Student: The binder covers a mostly helical surface, part hydrophobic and part charged, on a STAS-like domain-containing protein from Aliarcobacter skirrowii.

The target is MKIDIKEVIQRPQATVRTDGVKVYEAIEKLLDNKEKVEVDFSKITMVVSSFLNAAIGKLYGKYDEQFINENVKMIGLCEDDMELLNDIVIPNAKSFFENQNRIEKIEKNILGE

Our first baseline is this 63-residue minibinder: SNYIKKIERMIKLNKSIAQIEATISELTAVLKQGNDPAIREKARELIRELRSLFSELYELQQQ

Structure prediction before any mutation:
């Protein structure tokens, strides 16, 4: 199933966090419906980290990495934006959610919470 | 510049996170050997602060 990002956000600039949330929700709906997803950036002229975090990074709080790798594909990103996604956005999101999970374990197991 | 201020804040956050994590580790080790309510409450305070720092770091990383 293909998500045309320009159709979802109604502009060619993927630069607003709340537009990123709209893309996340579209991806989430398809994944919860057992569909593989292609996220199409080919009509997007500008991408920034705040959009990518809200749209893609947020997936790492709900789905494990192997599931995302098998079911979500990014298409139409230039090399620099693909590096931004893979080398900055995704590692930062993974670290954030892993830290949240570690804190929850400490609270539950050590502090009796 | 705003970029330099962002980097400086991220450096400060990472230093504070490391210090708080080390302190939490020490307090949890003490709590495994005996239940001290004052130490337990201090660990809770540091965990709340750590959550706040992780959230701020993530927000800066999204800018």
């Amino acid at each position: 199933m293909k998500i045309d990002i320009k159709e979802v956000i109604q502009r060619p600039q993927a630069t607003v966090r709340t537009d990123g949330v709209k893309v996340y929700e579209a991806i989430e709906k398809l994944l919860d419906n057992k569909e593989k997803v292609e996220v199409d950036f080919s009509k997007i002229t500008m991408v920034v980290s705040s959009f990518l975090n809200a749209a893609i990074g947020k997936l790492y709080g709900k789905y494990d990495e192997q599931f995302i790798n098998e079911n979500v594909k990014m298409i139409g990103l230039c090399e620099d934006d693909m590096e931004l996604l893979n080398d900055i956005v995704i590692p930062n999101a993974k670290s954030f959610f892993e830290n949240q999970n570690r804190i929850e374990k400490i609270e539950k197991n050590i502090l009796g919470e | 510049s705003n970029y330099i201020k962002k980097i400086e804040r991220m450096i400060k956050l990472n230093k504070s996170i490391a210090q708080i994590e080390a302190t939490i580790s020490e307090l949890t080790a003490v709590l495994k050997q005996g239940n001290d309510p004052a130490i337990r409450e201090k660990a809770r305070e540091l965990i709340r602060e750590l959550r706040s720092l992780f959230s701020e770091l993530y927000e800066l990383q999204q800018q």

Tutor: All structures and binding effects here come from computation rather than measurement. Mutations are always in the binder, and the residues they contact are the target's.

Student: Ala43, in the binder's second helix, only grazes Leu111. Does Ala43Val strengthen the hold?

Tutor: Yes, predicted binding strengthens, making this the baseline. Valine rests against Leu111, its extra methyl groups probably filling a hydrophobic gap.

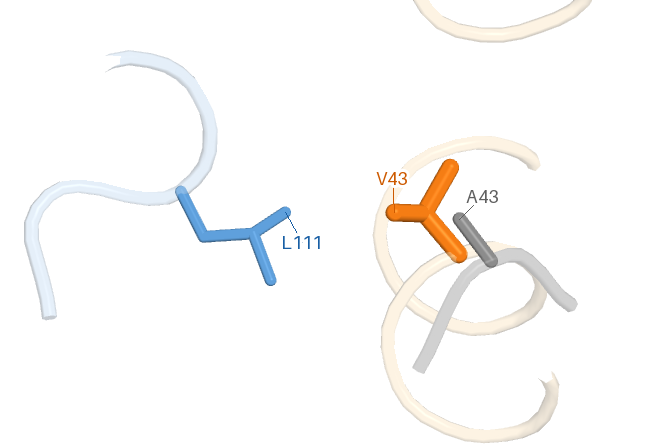
Ala43Val beside Leu111, with the old side chain gray, the new one orange and target residues blue. Throughout, dashed lines are the polar contacts of just the one model drawn; a bond that most other predictions lack is treated as absent in the text.

Student: Glu21 forms a salt bridge with Arg102, Phe54 lies against Asn99 and Ile103, and Gln62 meets Asn53. Does the Glu21Ala, Phe54Tyr, Gln62Ala mutant hold on as well?

Tutor: No, its predicted hold is far weaker. Tyrosine reaches Phe96 and hydrogen-bonds to Asn99 but leaves Ile103, and both alanines make little contact. The lost salt bridge may matter, though no mutation is isolated.

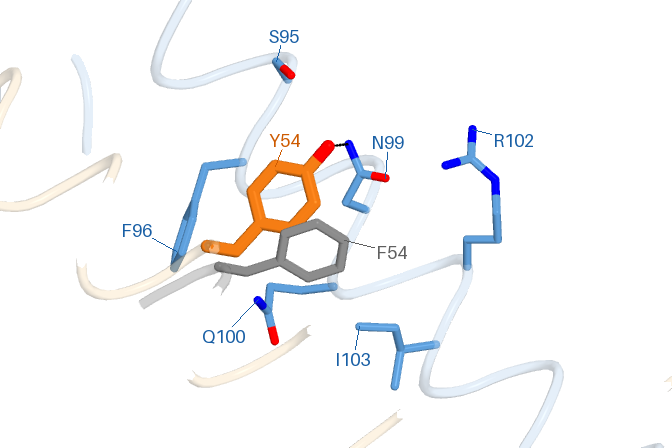
Phe54Tyr among target Phe96, Asn99, Arg102 and Ile103.

Student: Leu31, in the first helix, brushes Ile110. Is Leu31Lys worse than the baseline?

Tutor: Yes, it is predicted to be worse. Lysine finds no lasting partner, so even marginal hydrophobic contact may help here.

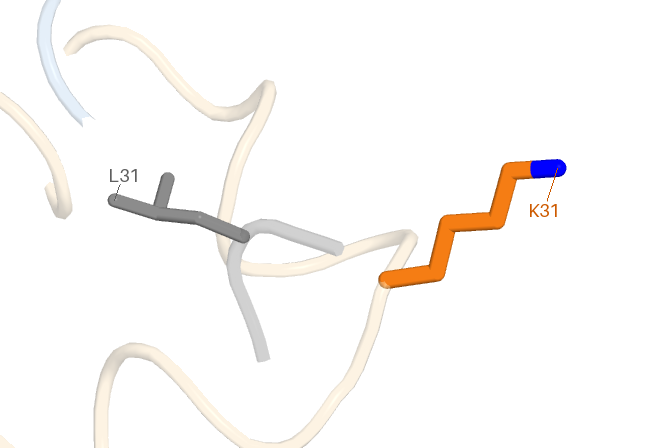
Leu31Lys, with the old binder laid onto the new pose.

Student: Arg40 leans on Leu111 and hydrogen-bonds to the backbone of Ile110 and Leu111. Does Arg40Tyr strengthen binding?

Tutor: No, modelled binding weakens. Tyrosine keeps the Leu111 contact but loses both hydrogen bonds, the likely cost.

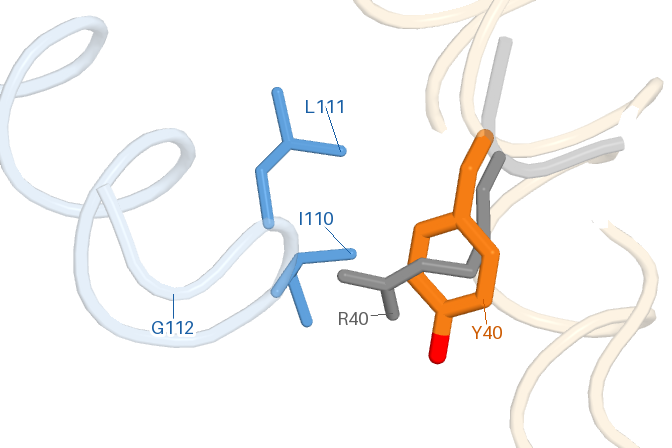
Arg40Tyr near target Ile110, Leu111 and Gly112.

Student: Does Arg40Ile, replacing the same arginine, preserve the hold?

Tutor: No, it is expected to hold less well. Isoleucine hardly reaches Leu111. Both replacements suggest that this stretch of target backbone prefers a long hydrogen-bond donor.

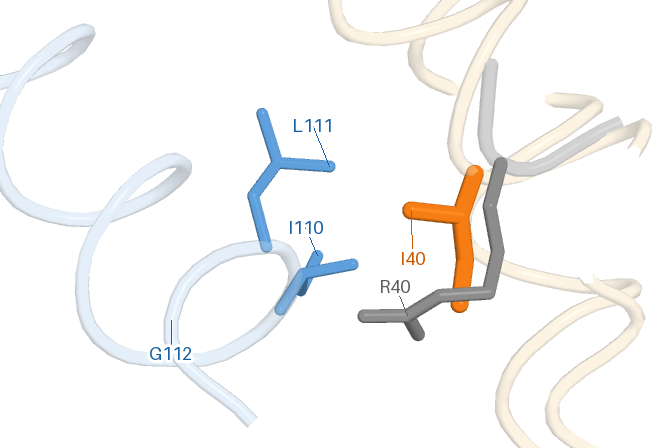
Arg40Ile near target Ile110, Leu111 and Gly112.

Student: Ile47 sits against Ile106 and Glu107, and Phe54 against Asn99 and Ile103. Is Ile47Lys with Phe54Arg worse?

Tutor: Yes, far worse in the prediction. The binder cannot be placed reliably, so its new contacts are unknown. Putting two charges into a largely hydrophobic face is plausibly costly.

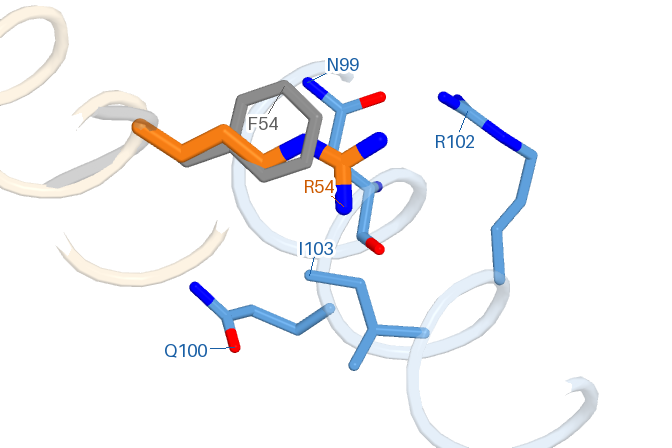
Phe54Arg laid onto the earlier pose, near target Asn99, Arg102 and Ile103.

Student: Tyr58 contacts Ala93 and Phe96, Gln62 meets Asn53, and terminal Gln63 skims Ser49. Do Tyr58Gln, Gln62Asn and Gln63Arg together strengthen binding?

Tutor: No, computed binding gets much weaker. Asn62 adds a hydrogen bond to Asn53, but Gln58 keeps only Phe96 and Arg63 has no stable partner. Losing the aromatic ring is one possible cause.

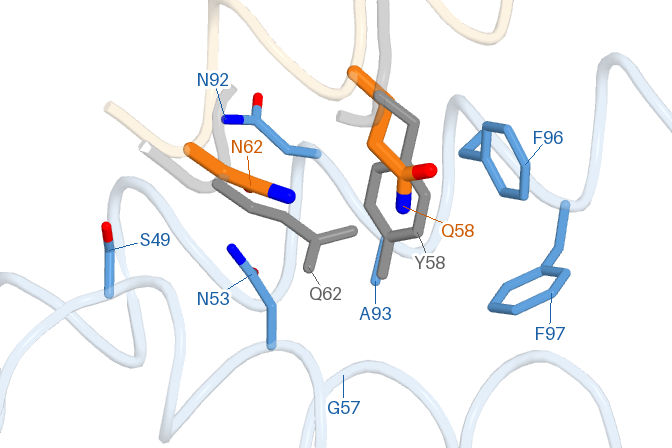
Tyr58Gln and Gln62Asn near target Asn53, Ala93 and Phe96.

Student: Thr28, in the first helix, rests on Ile110, and Gln62 on Asn53. Does Thr28Gly with Gln62Ala hold on as well?

Tutor: Yes, and even better by prediction, so both join the baseline. Gly28 scarcely meets Ile110, while the Ala62 backbone hydrogen-bonds to Ser49. Binder Arg40 trades its Ile110 bond for a salt bridge to Glu113, and binder Tyr58 gains Asn92, though some packing is lost elsewhere. The interface may settle better, but neither mutation alone earns the credit.

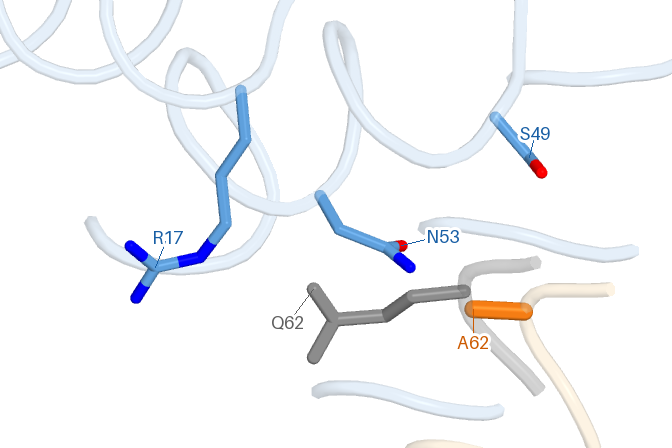
Gln62Ala near target Arg17, Ser49 and Asn53.

Student: With Gly28 scarcely meeting Ile110, is Gly28Ile worse?

Tutor: No, it is predicted to be about equivalent, and glycine stays. Isoleucine contacts Ile106 and Ile110, and some earlier contacts return, but binder Arg40 loses its bridge to Glu113. Gains and losses may cancel.

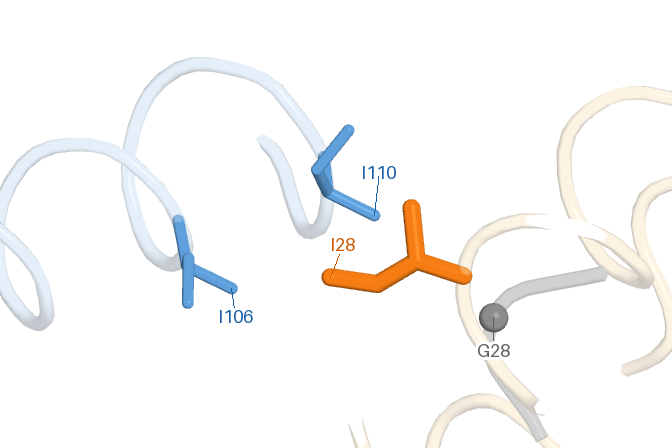
Gly28Ile beside target Ile106 and Ile110.

Student: Glu21 pairs with Arg102, Arg40 and Arg44 both pair with Glu113, and Arg40 also bonds to the Leu111 backbone. Do Glu21Leu, Arg40Lys and Arg44Leu tighten the hold?

Tutor: No, predicted binding falls sharply. Lys40 and Leu44 lie against Leu111, while Leu21 just grazes Arg102 and Ile106. The salt bridges are gone, and packing apparently cannot replace them.

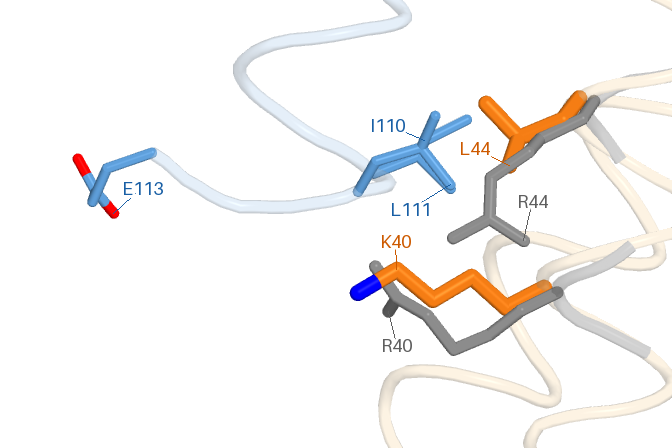
Arg40Lys and Arg44Leu near target Ile110, Leu111 and Glu113.

Student: Arg44 pairs with Glu113, and Tyr58 covers Asn92, Ala93 and Phe96. Does Arg44Leu with Tyr58Lys hold on as well?

Tutor: No, the modelled hold is much poorer. Leu44 meets Leu111, Lys58 retains only Phe96, and binder Ala62 loses its bond to Ser49. Removing a charge pair and a broad ring could both contribute.

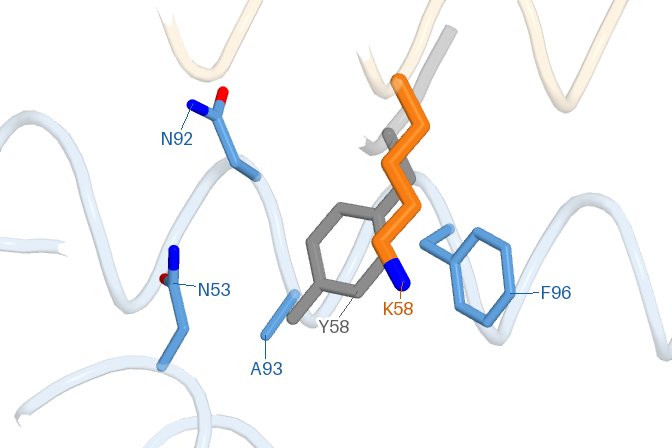
Tyr58Lys near target Asn53, Asn92, Ala93 and Phe96.

Student: Phe54 touches Asn99 and Ile103, Tyr58 covers Asn92, Ala93 and Phe96, and Leu60 has no regular partner. Is the Phe54Tyr, Tyr58Trp, Leu60Val mutant worse?

Tutor: No, it is predicted to be better and becomes the baseline. Both rings keep their partners. Tyr54 adds Phe96 and a hydrogen bond to Arg102, Trp58 adds Asn53 and Phe97, and Val60 stays out of contact. Broader aromatic coverage probably helps, although Phe54Tyr also appears in an earlier, much poorer mutant, so its own effect is uncertain.

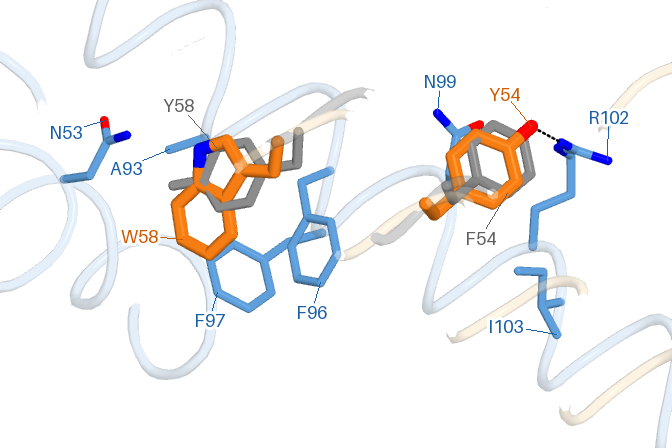
Tyr58Trp and Phe54Tyr near target Asn53, Phe96, Phe97 and Arg102.

Student: Tyr54 now engages Phe96, Asn99, Arg102 and Ile103. Does Tyr54Lys strengthen binding?

Tutor: No, computed binding is far weaker. Lysine packs only against Asn99 and brings a positive charge near Arg102, so lost packing and repulsion likely combine.

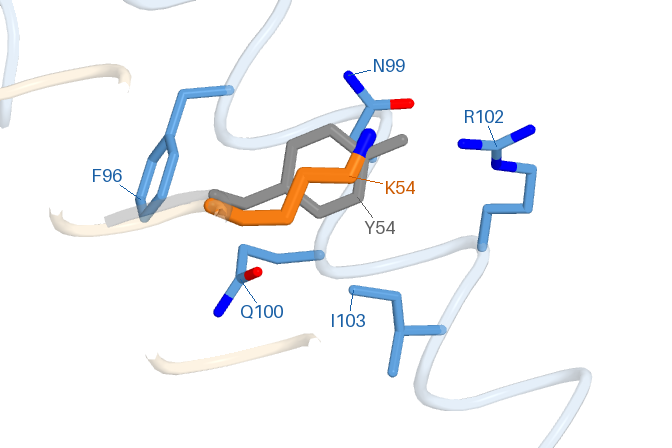
Tyr54Lys among target Phe96, Asn99, Arg102 and Ile103.

Student: Glu21 pairs with Arg102, and Ile47 leans on Glu107. Does Glu21Leu with Ile47Pro maintain the hold?

Tutor: No, it is expected to hold less well. Both still touch their partners, but the salt bridge goes, as does binder Tyr54's bond to Arg102. Proline may also strain the helix.

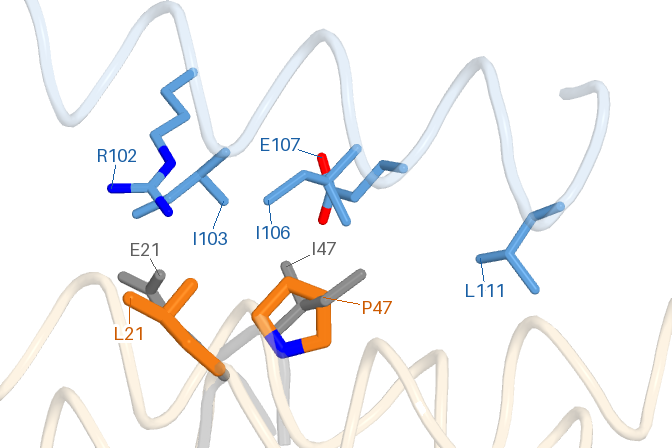
Ile47Pro and Glu21Leu near target Arg102, Ile103 and Glu107.

Student: Glu21 pairs with Arg102, Arg40 engages Leu111 and Glu113, and Leu50 rests on Ile103. Is the Glu21Leu, Arg40Gln, Leu50Lys mutant worse?

Tutor: Yes, predicted binding is far worse. The binder shifts, with Lys50 pairing with Glu107 and binder Arg51 switching from Glu107 to Glu104. Gln40 keeps only its Leu111 packing, and Leu21 makes little contact. The new salt bridges seemingly cannot repay the disrupted ones.

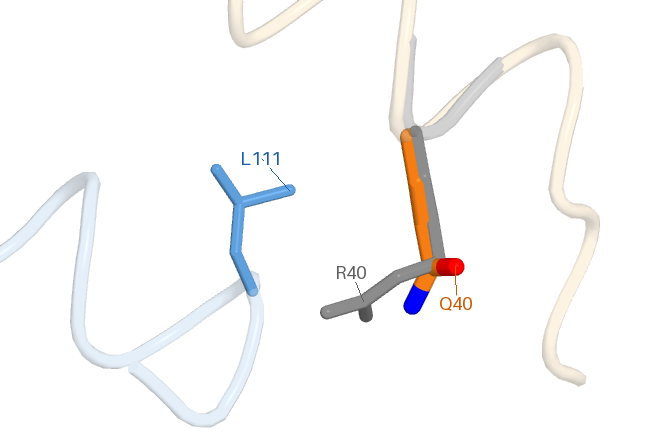
Arg40Gln beside target Leu111, with the old binder laid onto the new pose.

Student: Glu21 and Tyr54 both bond to Arg102, and the ring covers Phe96, Asn99 and Ile103. Do Glu21Ser and Tyr54Ile strengthen binding?

Tutor: No, modelled binding weakens. Isoleucine keeps that packing and adds Gln100, but neither new residue bonds to Arg102, which suggests those polar links matter.

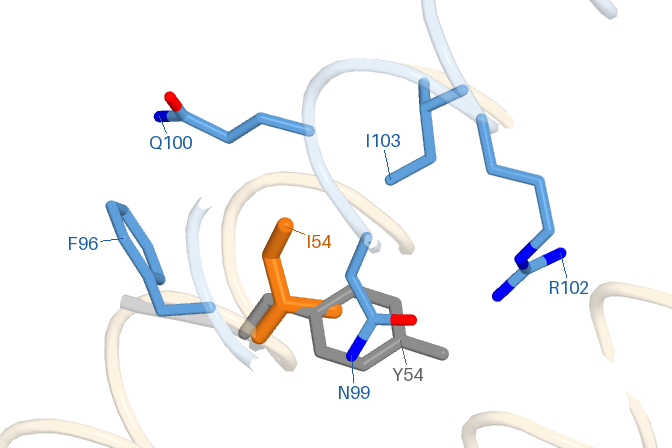
Tyr54Ile among target Phe96, Asn99, Gln100, Arg102 and Ile103.

Student: Ser55 brushes Phe96, while Trp58 spans Asn53, Asn92, Ala93, Phe96 and Phe97. Does Ser55Met with Trp58Leu hold on as well?

Tutor: No, its predicted hold is much weaker. Methionine settles against Phe96, but leucine keeps only Asn92 and Phe96, probably being too small for this patch.

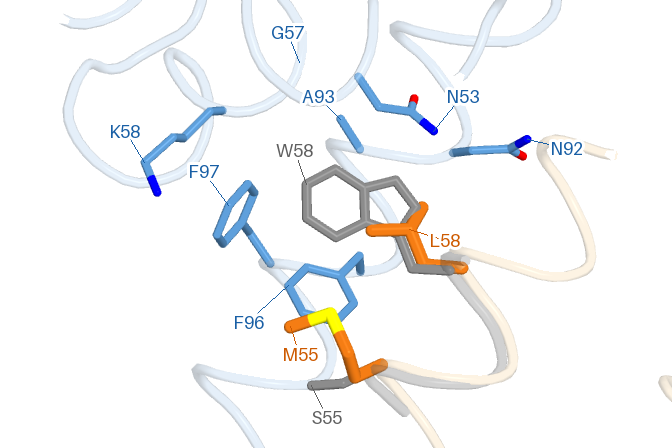
Trp58Leu and Ser55Met near target Asn92, Ala93, Phe96 and Phe97.

Student: Arg44 pairs with Glu113, and Trp58 spans that same patch. Is Arg44Lys with Trp58Phe worse?

Tutor: Yes, it is computed to be far worse. Phenylalanine misses Ala93 and Phe97. Lys44 lies on Leu111, and neither it nor binder Arg40 pairs with Glu113. Keeping charge and aromatic character is apparently insufficient when shape and reach change.

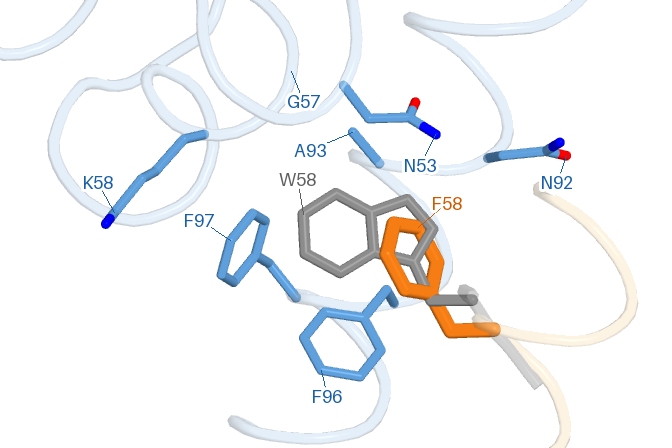
Trp58Phe near target Asn53, Asn92, Ala93, Phe96 and Phe97.

Student: Which design is best overall?

Tutor: The one carrying Thr28Gly, Ala43Val, Phe54Tyr, Tyr58Trp, Leu60Val and Gln62Ala. It is predicted to bind far better than the start, with a confidently modelled interface.

Its sequence is SNYIKKIERMIKLNKSIAQIEATISELGAVLKQGNDPAIREKVRELIRELRSLYSELWEVQAQ

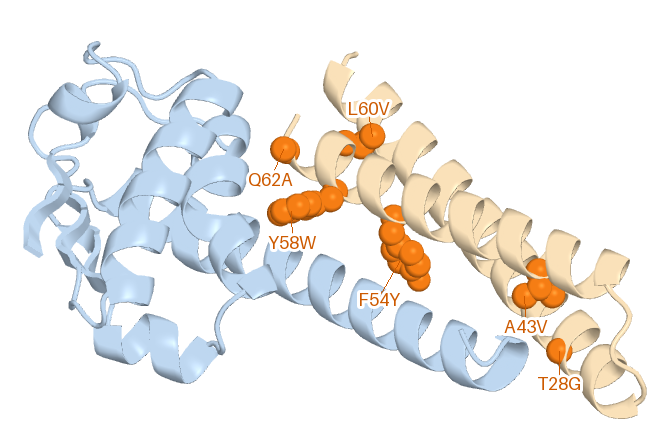
The final complex, with the target pale blue, the binder pale orange and side chains that differ from the start as orange spheres.

Student: What does this target want from a binder?

Tutor: The predictions favor an interface carried mainly by the binder's second helix. They prefer tryptophan at 58, spreading over target Ala93, Phe96 and Phe97, and tyrosine at 54, covering Ile103 while bonding to Arg102. Hydrophobic side chains suit binder positions 43, 47 and 50, with valine preferred to alanine at 43.

Around that core they favor matched charges: binder Glu21 with target Arg102, binder Arg51 with target Glu107, and arginines at 40 and 44 for target Glu113, with Arg40 also bonding to the nearby backbone. They disfavor positive charge at 54, smaller side chains at 58, lysine in the hydrophobic face and exchanging salt bridges for packing. Many of these preferences rest on combined mutations, so the clearest evidence is at 31, 40, 43 and 54, where single mutations change the predicted outcome.